The target was the conjugal transfer protein TraJ from Halomonadaceae, with this sequence: MMGSQTRIRKQCIKVWVDKREKEEIEDNAKGCNHSASSFLRNLGMGYTPKSMIDHKAVGDLMQLNGDLGRLGGLLKMLLSNQEDFVGHEDKMVEVSSLLNGLNDLRNEIREKVGAI

The starting design was a minibinder of 76 residues: SKKETEEERKKRIRKFIGIFKFTIKIFKKVKARLEKLIKLSANKKKTVADLKKEVKDIENYIGIFKQNLKEAEAEL

Modelled complex:
């Protein structure tokens, strides 16, 4: 199954493997509910998934982080339509404050997941 | 690969509990602010529909993380 990661990550590290190595890496990643790419990246960054709770929790947090990005995009689109805010500066402040709060939350989630 | 001690396991679970509690707390605030924004945007039918979808997604996430929190607390 091909990964469907957002193109936030624009760099690639190529790893040549033989058939047995490929199968073992894929099996280990599948057992941790990760793609092979995500599994190898996490290992290279210095942590390992360890339990079913960890797998579900990390997966939920990663999916949430993606969905927060979509909400952030919606809020940015609202801010770009300046006509909606003529005479409604409190609405503009509210949208901007919400967008900043979402960005802080996403950064905190990434940091906390990366630290596990 | 190293084995995780019981002490290390409990420390890791407490980290997840902290993350889940923080996420739930913030999402309740985000939901309330989106509901306020919906009221401020009532004359924009498509915007209201988009924002209502986001509120529903947030309600679903609050439920998911409340369950994750319950399960993590049971593992301590």
């Amino acid at each position: 199954m091909m990964g469907s990661q957002t193109r936030i990550r624009k760099q690639c590290i190529k790893v040549w493997v033989d058939k047995r190595e490929k199968e073992e890496i894929e099996d280990n990643a599948k057992g941790c509910n990760h793609s092979a790419s995500s599994f190898l990246r996490n290992l290279g960054m210095g942590y390992t998934p360890k339990s079913m709770i960890d797998h579900k929790a990390v997966g939920d947090l990663m999916q949430l982080n993606g969905d927060l990005g979509r909400l952030g995009g919606l809020l940015k689109m609202l801010l770009s339509n300046q006509e909606d805010f003529v005479g409604h500066e409190d609405k503009m402040v509210e949208v901007s404050s919400l967008l900043n709060g979402l960005n802080d939350l996403r950064n905190e989630i990434r940091e906390k997941v990366g630290a596990i | 690969s190293k084995k995780e001690t019981e002490e290390e396991r409990k420390k890791r679970i407490r980290k997840f509990i902290g993350i889940f509690k923080f996420t739930i707390k913030i999402f309740k605030k985000v939901k309330a602010r989106l509901e306020k924004l919906i009221k401020l945007s009532a004359n924009k039918k498509k915007t209201v529909a988009d924002l209502k979808k986001e509120v529903k997604d947030i309600e679903n996430y609050i439920g998911i993380f409340k369950q994750n929190l319950k399960e993590a607390e049971a593992e301590l």

Every structure and binding outcome here was predicted by computer, and none was measured in an experiment.

The first trial put valine in place of the binder's Asn68, and predicted binding was weaker. From the binder's second helix, the asparagine had hydrogen bonded to the target's Lys56 and Asp60, which valine only grazed. A branched, nonpolar side chain was probably a poor neighbour for those charged groups. The starting design remained the template, the best design so far and the one each new mutation was made on and compared with.

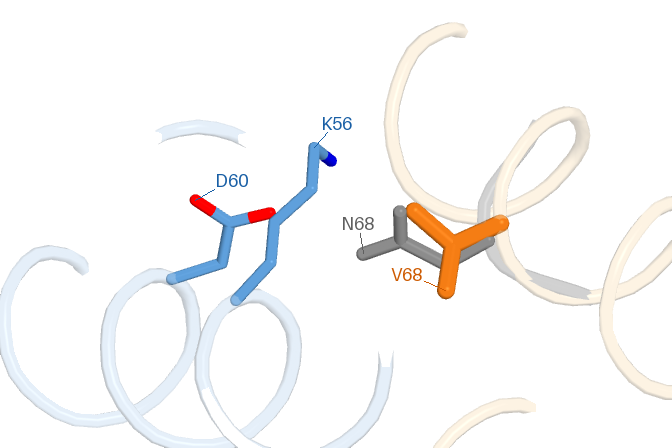
Valine (orange) in place of the binder's Asn68 (gray), with the target's Lys56 and Asp60 in blue. These views use one predicted model apiece and draw its polar contacts as dashes; a bond that most other predictions lack is treated as absent in the text.

With glycine in place of Leu51, also on the second helix, computed binding went down. Leucine had only brushed the target's Leu74 and Leu78, and glycine made no lasting contact. Elsewhere, the binder's Val30 and Leu34 came away from target leucines, although other contacts formed. Glycine tends to destabilize helices, so the cost may have come from loosening the binder itself.

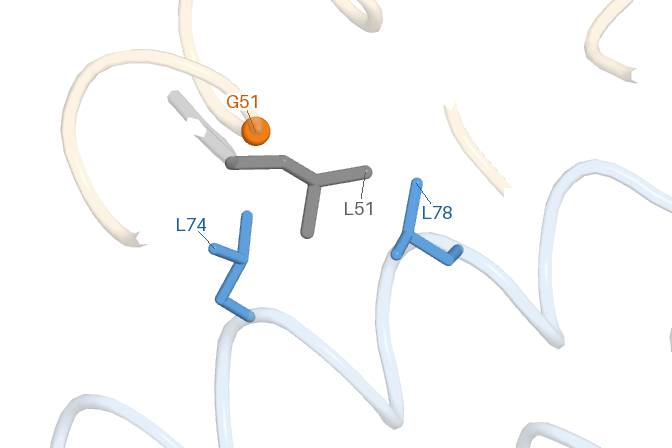
Glycine in place of Leu51, near the target's Leu74 and Leu78.

Next came alanine in place of Arg12, on the binder's first helix, and the modelled interaction got weaker. Arginine had formed a salt bridge with the target's Asp54 and rested against its Ile116. The variant could not be placed reliably on the target, so its contacts were unknown, but losing the charge pair was a plausible cause.

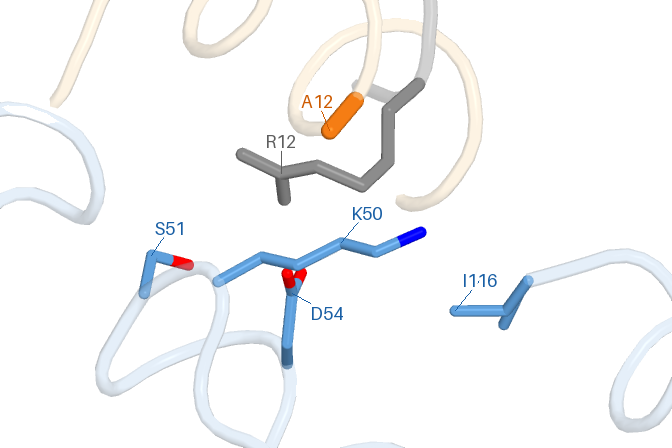
Alanine in place of Arg12, with the target's Lys50, Ser51, Asp54 and Ile116.

Tryptophan in place of Phe65, on the second helix, was expected to hurt. Phenylalanine had lain against the target's Asp60, Leu61 and Leu64. Tryptophan left the leucines for Lys56 and Ala57, and hydrogen bonded to Asp60. The binder shifted, and its Arg12 lost the salt bridge to the target's Asp54, suggesting that the larger ring did not fit the original site.

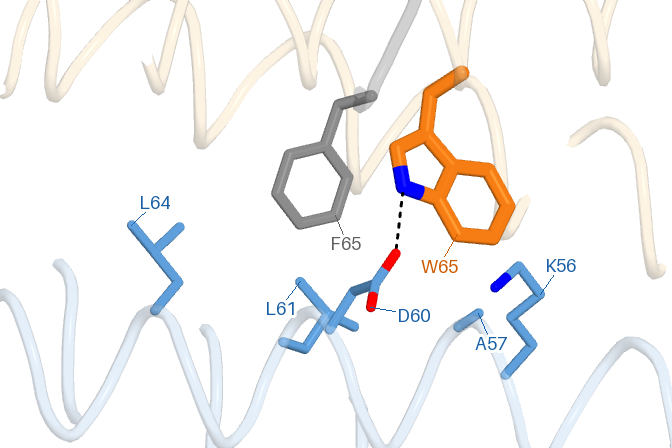
Tryptophan in place of Phe65, among the target's Lys56, Ala57, Asp60, Leu61 and Leu64.

With phenylalanine in place of Ser41, late in the first helix, predicted binding was much stronger. Serine had scarcely reached the target's Lys91, whereas the ring settled against Leu78, Phe85, Lys91 and Val95. It apparently covered a largely hydrophobic patch that a small polar side chain had left open. The binder's Leu40 also gained a backbone hydrogen bond with the target's Lys91. This variant became the template.

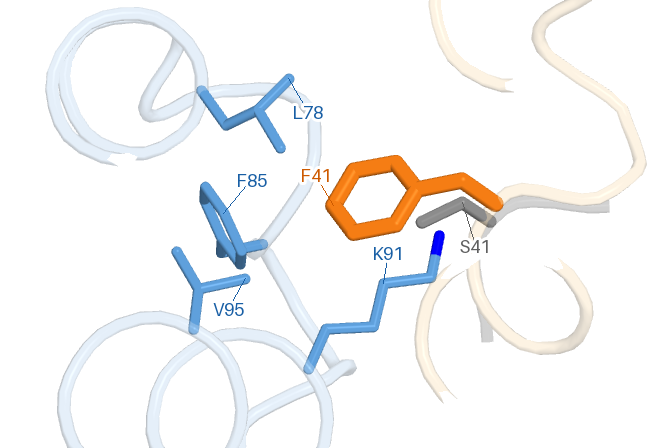
Phenylalanine in place of Ser41, with the target's Leu78, Phe85, Lys91 and Val95.

Alanine in place of Arg33, on the first helix, made computed binding go down. Arginine had offered a salt bridge to the target's Glu94, a hydrogen bond to Ser97 and packing against Ser97 and Leu98. Alanine kept only the Leu98 contact, so the long side chain and its charged tip seemed to matter.

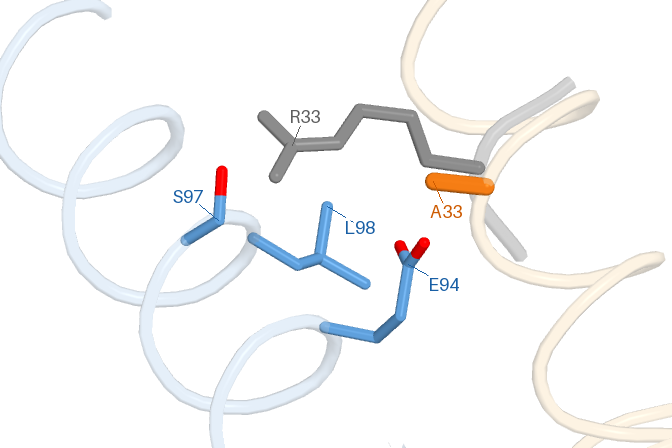
Alanine in place of Arg33, beside the target's Glu94, Ser97 and Leu98.

Leucine in place of Tyr61, on the second helix, left predicted binding about the same. Tyrosine had hydrogen bonded to the target's Asp67 and to the backbone of Gln63 and Leu64. Leucine gave up those bonds but still leaned on the same residues, which suggested that packing was enough here. The template kept its tyrosine.

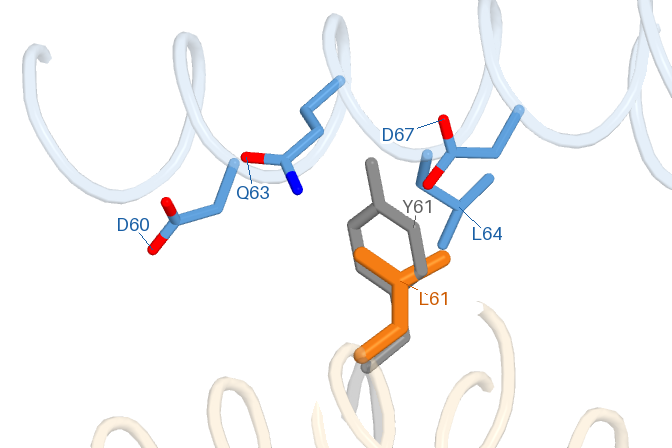
Leucine in place of Tyr61, with the target's Asp60, Gln63, Leu64 and Asp67.

With tyrosine in place of Asp50, early in the second helix, the design was predicted to bind far more weakly. Aspartate had touched the target's Leu74, and tyrosine kept that contact while adding Met77. The contacts did not explain so large a loss, and touching more of the target was evidently no guarantee of improvement.

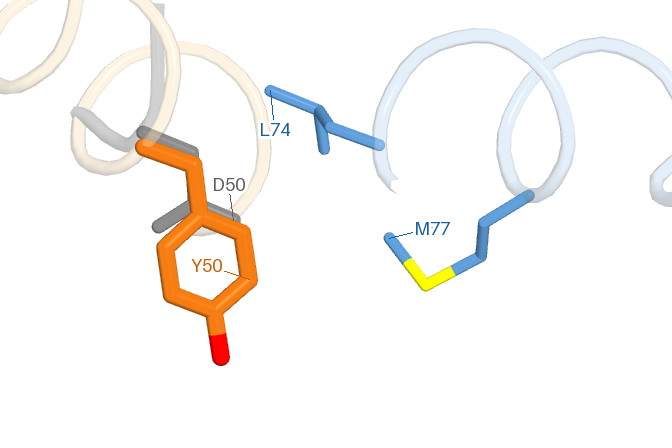
Tyrosine in place of Asp50, near the target's Leu74 and Met77.

The next trial put leucine in place of Phe27, on the first helix, and computed binding went up. The ring had reached the target's Leu64, Leu68 and Leu105, while leucine met only Leu64. The smaller side chain may have fitted more comfortably, though the contacts alone did not account for the gain. The mutation joined Phe41 in the template.

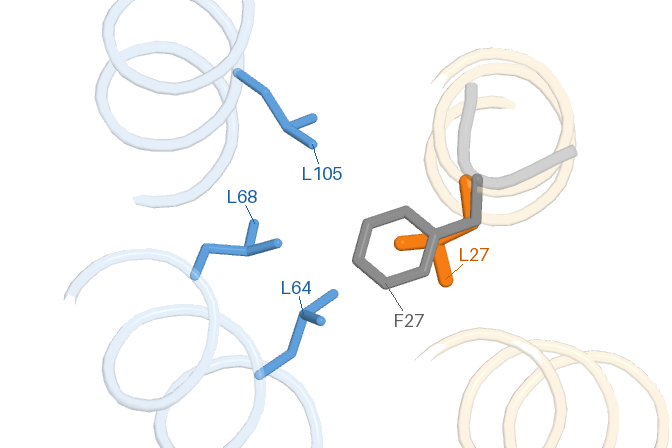
Leucine in place of Phe27, with the target's Leu64, Leu68 and Leu105.

Threonine in place of the binder's neighbouring Ile26 made no appreciable difference to the modelled interaction. Either side chain sat against the target's Leu105, so a smaller, more polar residue seemed able to maintain that contact. The mutation was not kept.

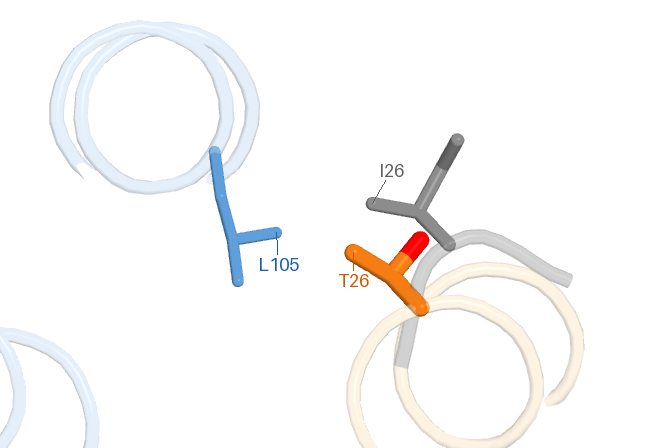
Threonine in place of Ile26, beside the target's Leu105.

With glutamine in place of Ile26, the design was predicted to bind more tightly. Glutamine lay against the target's Leu105 just as isoleucine had, so the contacts offered no explanation. Perhaps its longer chain could pack while leaving the amide in water, which neither isoleucine nor threonine could imitate. Gln26 was carried forward in the template.

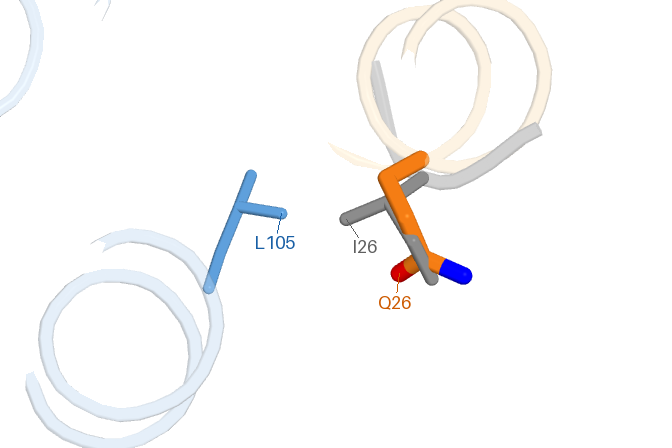
Glutamine in place of Ile26, beside the target's Leu105.

Arginine in place of Lys36, on the first helix, left computed binding essentially level. The salt bridge to the target's Glu94 survived, although lysine's packing against that residue did not. Either positive side chain appeared to serve, and the template retained lysine.

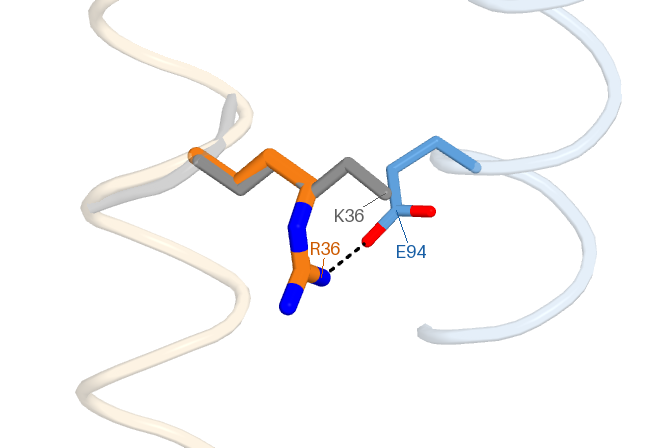
Arginine in place of Lys36, with the target's Glu94.

Tyrosine in place of Asn43, in the loop between the binder's helices, was expected neither to help nor to hurt. Asparagine had only skimmed the target's Lys91, and tyrosine formed a hydrogen bond to it. Such a bond may bring little when it has to compete with water. The template stayed as it was.

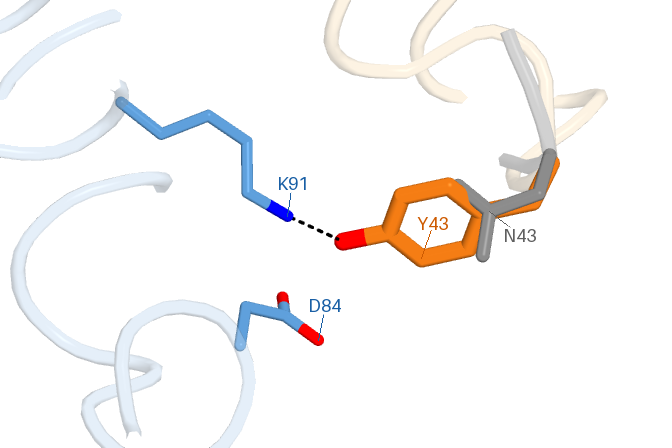
Tyrosine in place of Asn43, near the target's Asp84 and Lys91.

With tryptophan in place of Asp57, on the second helix, predicted binding hardly moved. A salt bridge to the target's Arg70 gave way to packing against Asp67, Leu68 and Leu71, and the binder's Ile64 lost touch with the target's Asp60. Gains and losses may have cancelled, and aspartate stayed in the template.

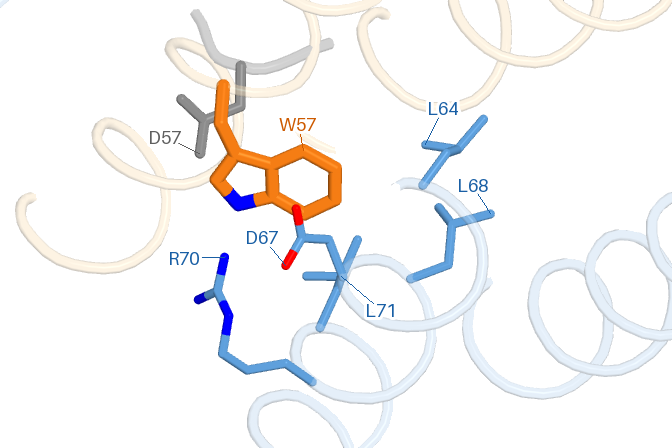
Tryptophan in place of Asp57, among the target's Leu64, Asp67, Leu68, Arg70 and Leu71.

Lysine in place of the binder's Tyr61 left the modelled interaction about as strong as before. Tyrosine's hydrogen bonds and its contact with the target's Gln63 disappeared, but lysine still lay along Leu64 and Asp67 and formed a salt bridge with the latter. Like leucine earlier, it suggested a position tolerant of different chemistries so long as packing remained. It was not adopted.

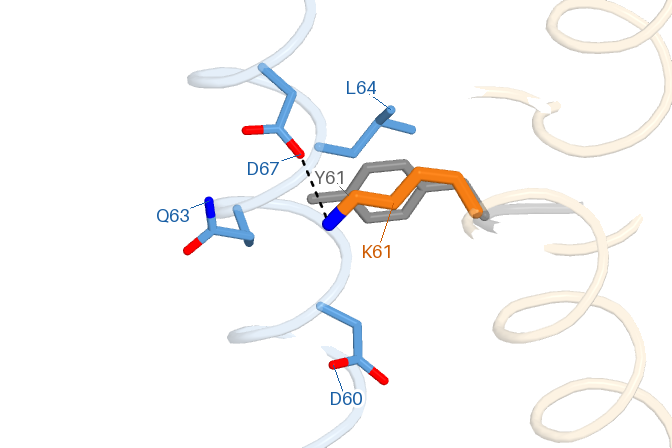
Lysine in place of Tyr61, with the target's Asp60, Gln63, Leu64 and Asp67.

With serine in place of the binder's Asn68, computed binding held steady. Serine lost the hydrogen bonds to the target's Lys56 and Asp60, keeping only a faint contact with Asp60. Losing those bonds was therefore unlikely to be the whole reason for the earlier valine result, and valine's branching or lack of polarity may have mattered more. Asparagine remained.

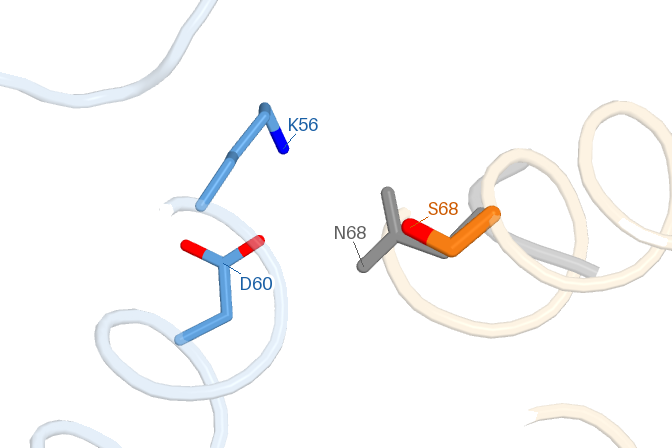
Serine in place of Asn68, near the target's Lys56 and Asp60.

Lysine in place of the binder's Arg12 gave much the same predicted binding. It preserved the salt bridge to the target's Asp54 and also rested against that residue. Taken with the alanine trial, this pointed to positive charge as the useful feature. The template kept arginine.

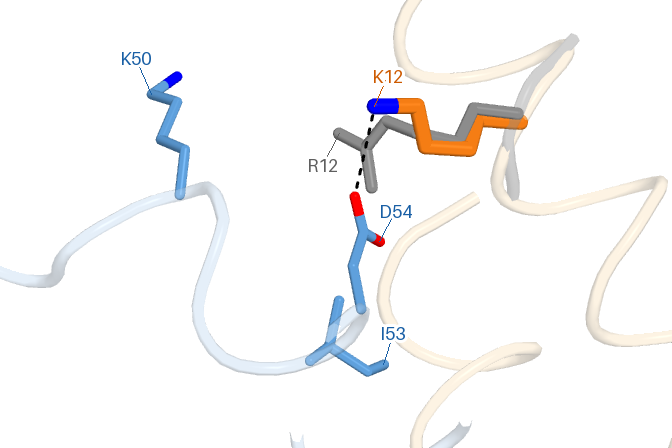
Lysine in place of Arg12, with the target's Lys50, Ile53 and Asp54.

Phenylalanine in place of Leu40, on the first helix, left computed binding roughly unchanged. Leucine had touched the target's Lys91 and Glu94, with a backbone hydrogen bond to Lys91. The ring instead met Phe85, His88 and Lys91, while the binder's Arg33, Leu34 and Lys36 each lost some packing. It looked like an even exchange, and the mutation was set aside.

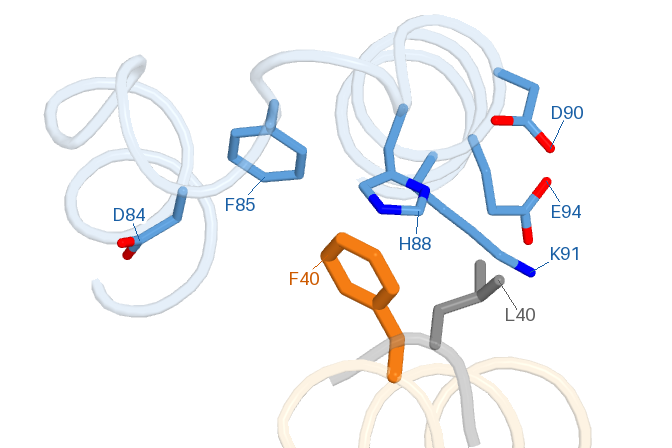
Phenylalanine in place of Leu40, with target residues including Phe85, His88, Lys91 and Glu94.

The best design overall carried glutamine in place of Ile26, leucine in place of Phe27 and phenylalanine in place of Ser41. It was predicted to bind far more tightly than the starting design, and its interface was modelled with confidence.

Its sequence was: SKKETEEERKKRIRKFIGIFKFTIKQLKKVKARLEKLIKLFANKKKTVADLKKEVKDIENYIGIFKQNLKEAEAEL

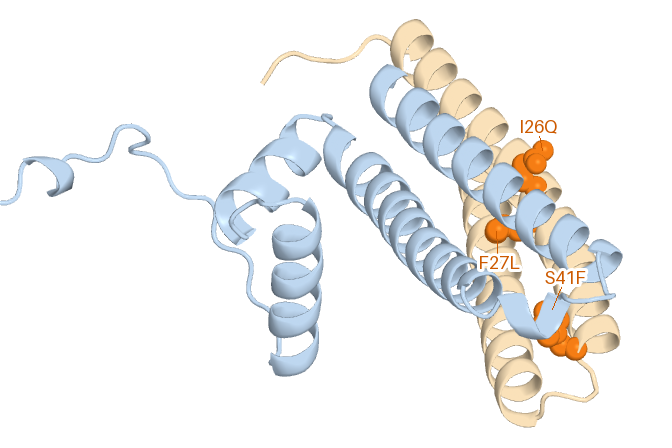
The whole final complex, with the target pale blue, the binder pale orange and the binder's Gln26, Leu27 and Phe41 side chains as orange spheres.

Against this target, the predictions favored a pair of helices covering a long, leucine-rich surface. The clearest gain came from phenylalanine at binder position 41, against the target's Leu78, Phe85, Lys91 and Val95. Elsewhere on the binder, leucine was preferred to phenylalanine at 27, phenylalanine to tryptophan at 65, and glutamine to isoleucine at 26. The binder's Phe16, Ile19, Phe20, Phe22, Val30, Leu34 and Leu37 supplied further hydrophobic contact, though none was varied.

The predictions also favored a positive side chain at binder position 12, facing the target's Asp54, and arginine at 33, facing its Glu94 and Ser97. Binder positions 36, 40, 43, 57 and 61 accepted the alternatives tried without benefit, and 68 suited a small polar residue, either asparagine or serine. The choices to avoid, by these predictions, were alanine at 12 or 33, glycine at 51, tryptophan at 65, valine at 68 and, above all, tyrosine in place of Asp50.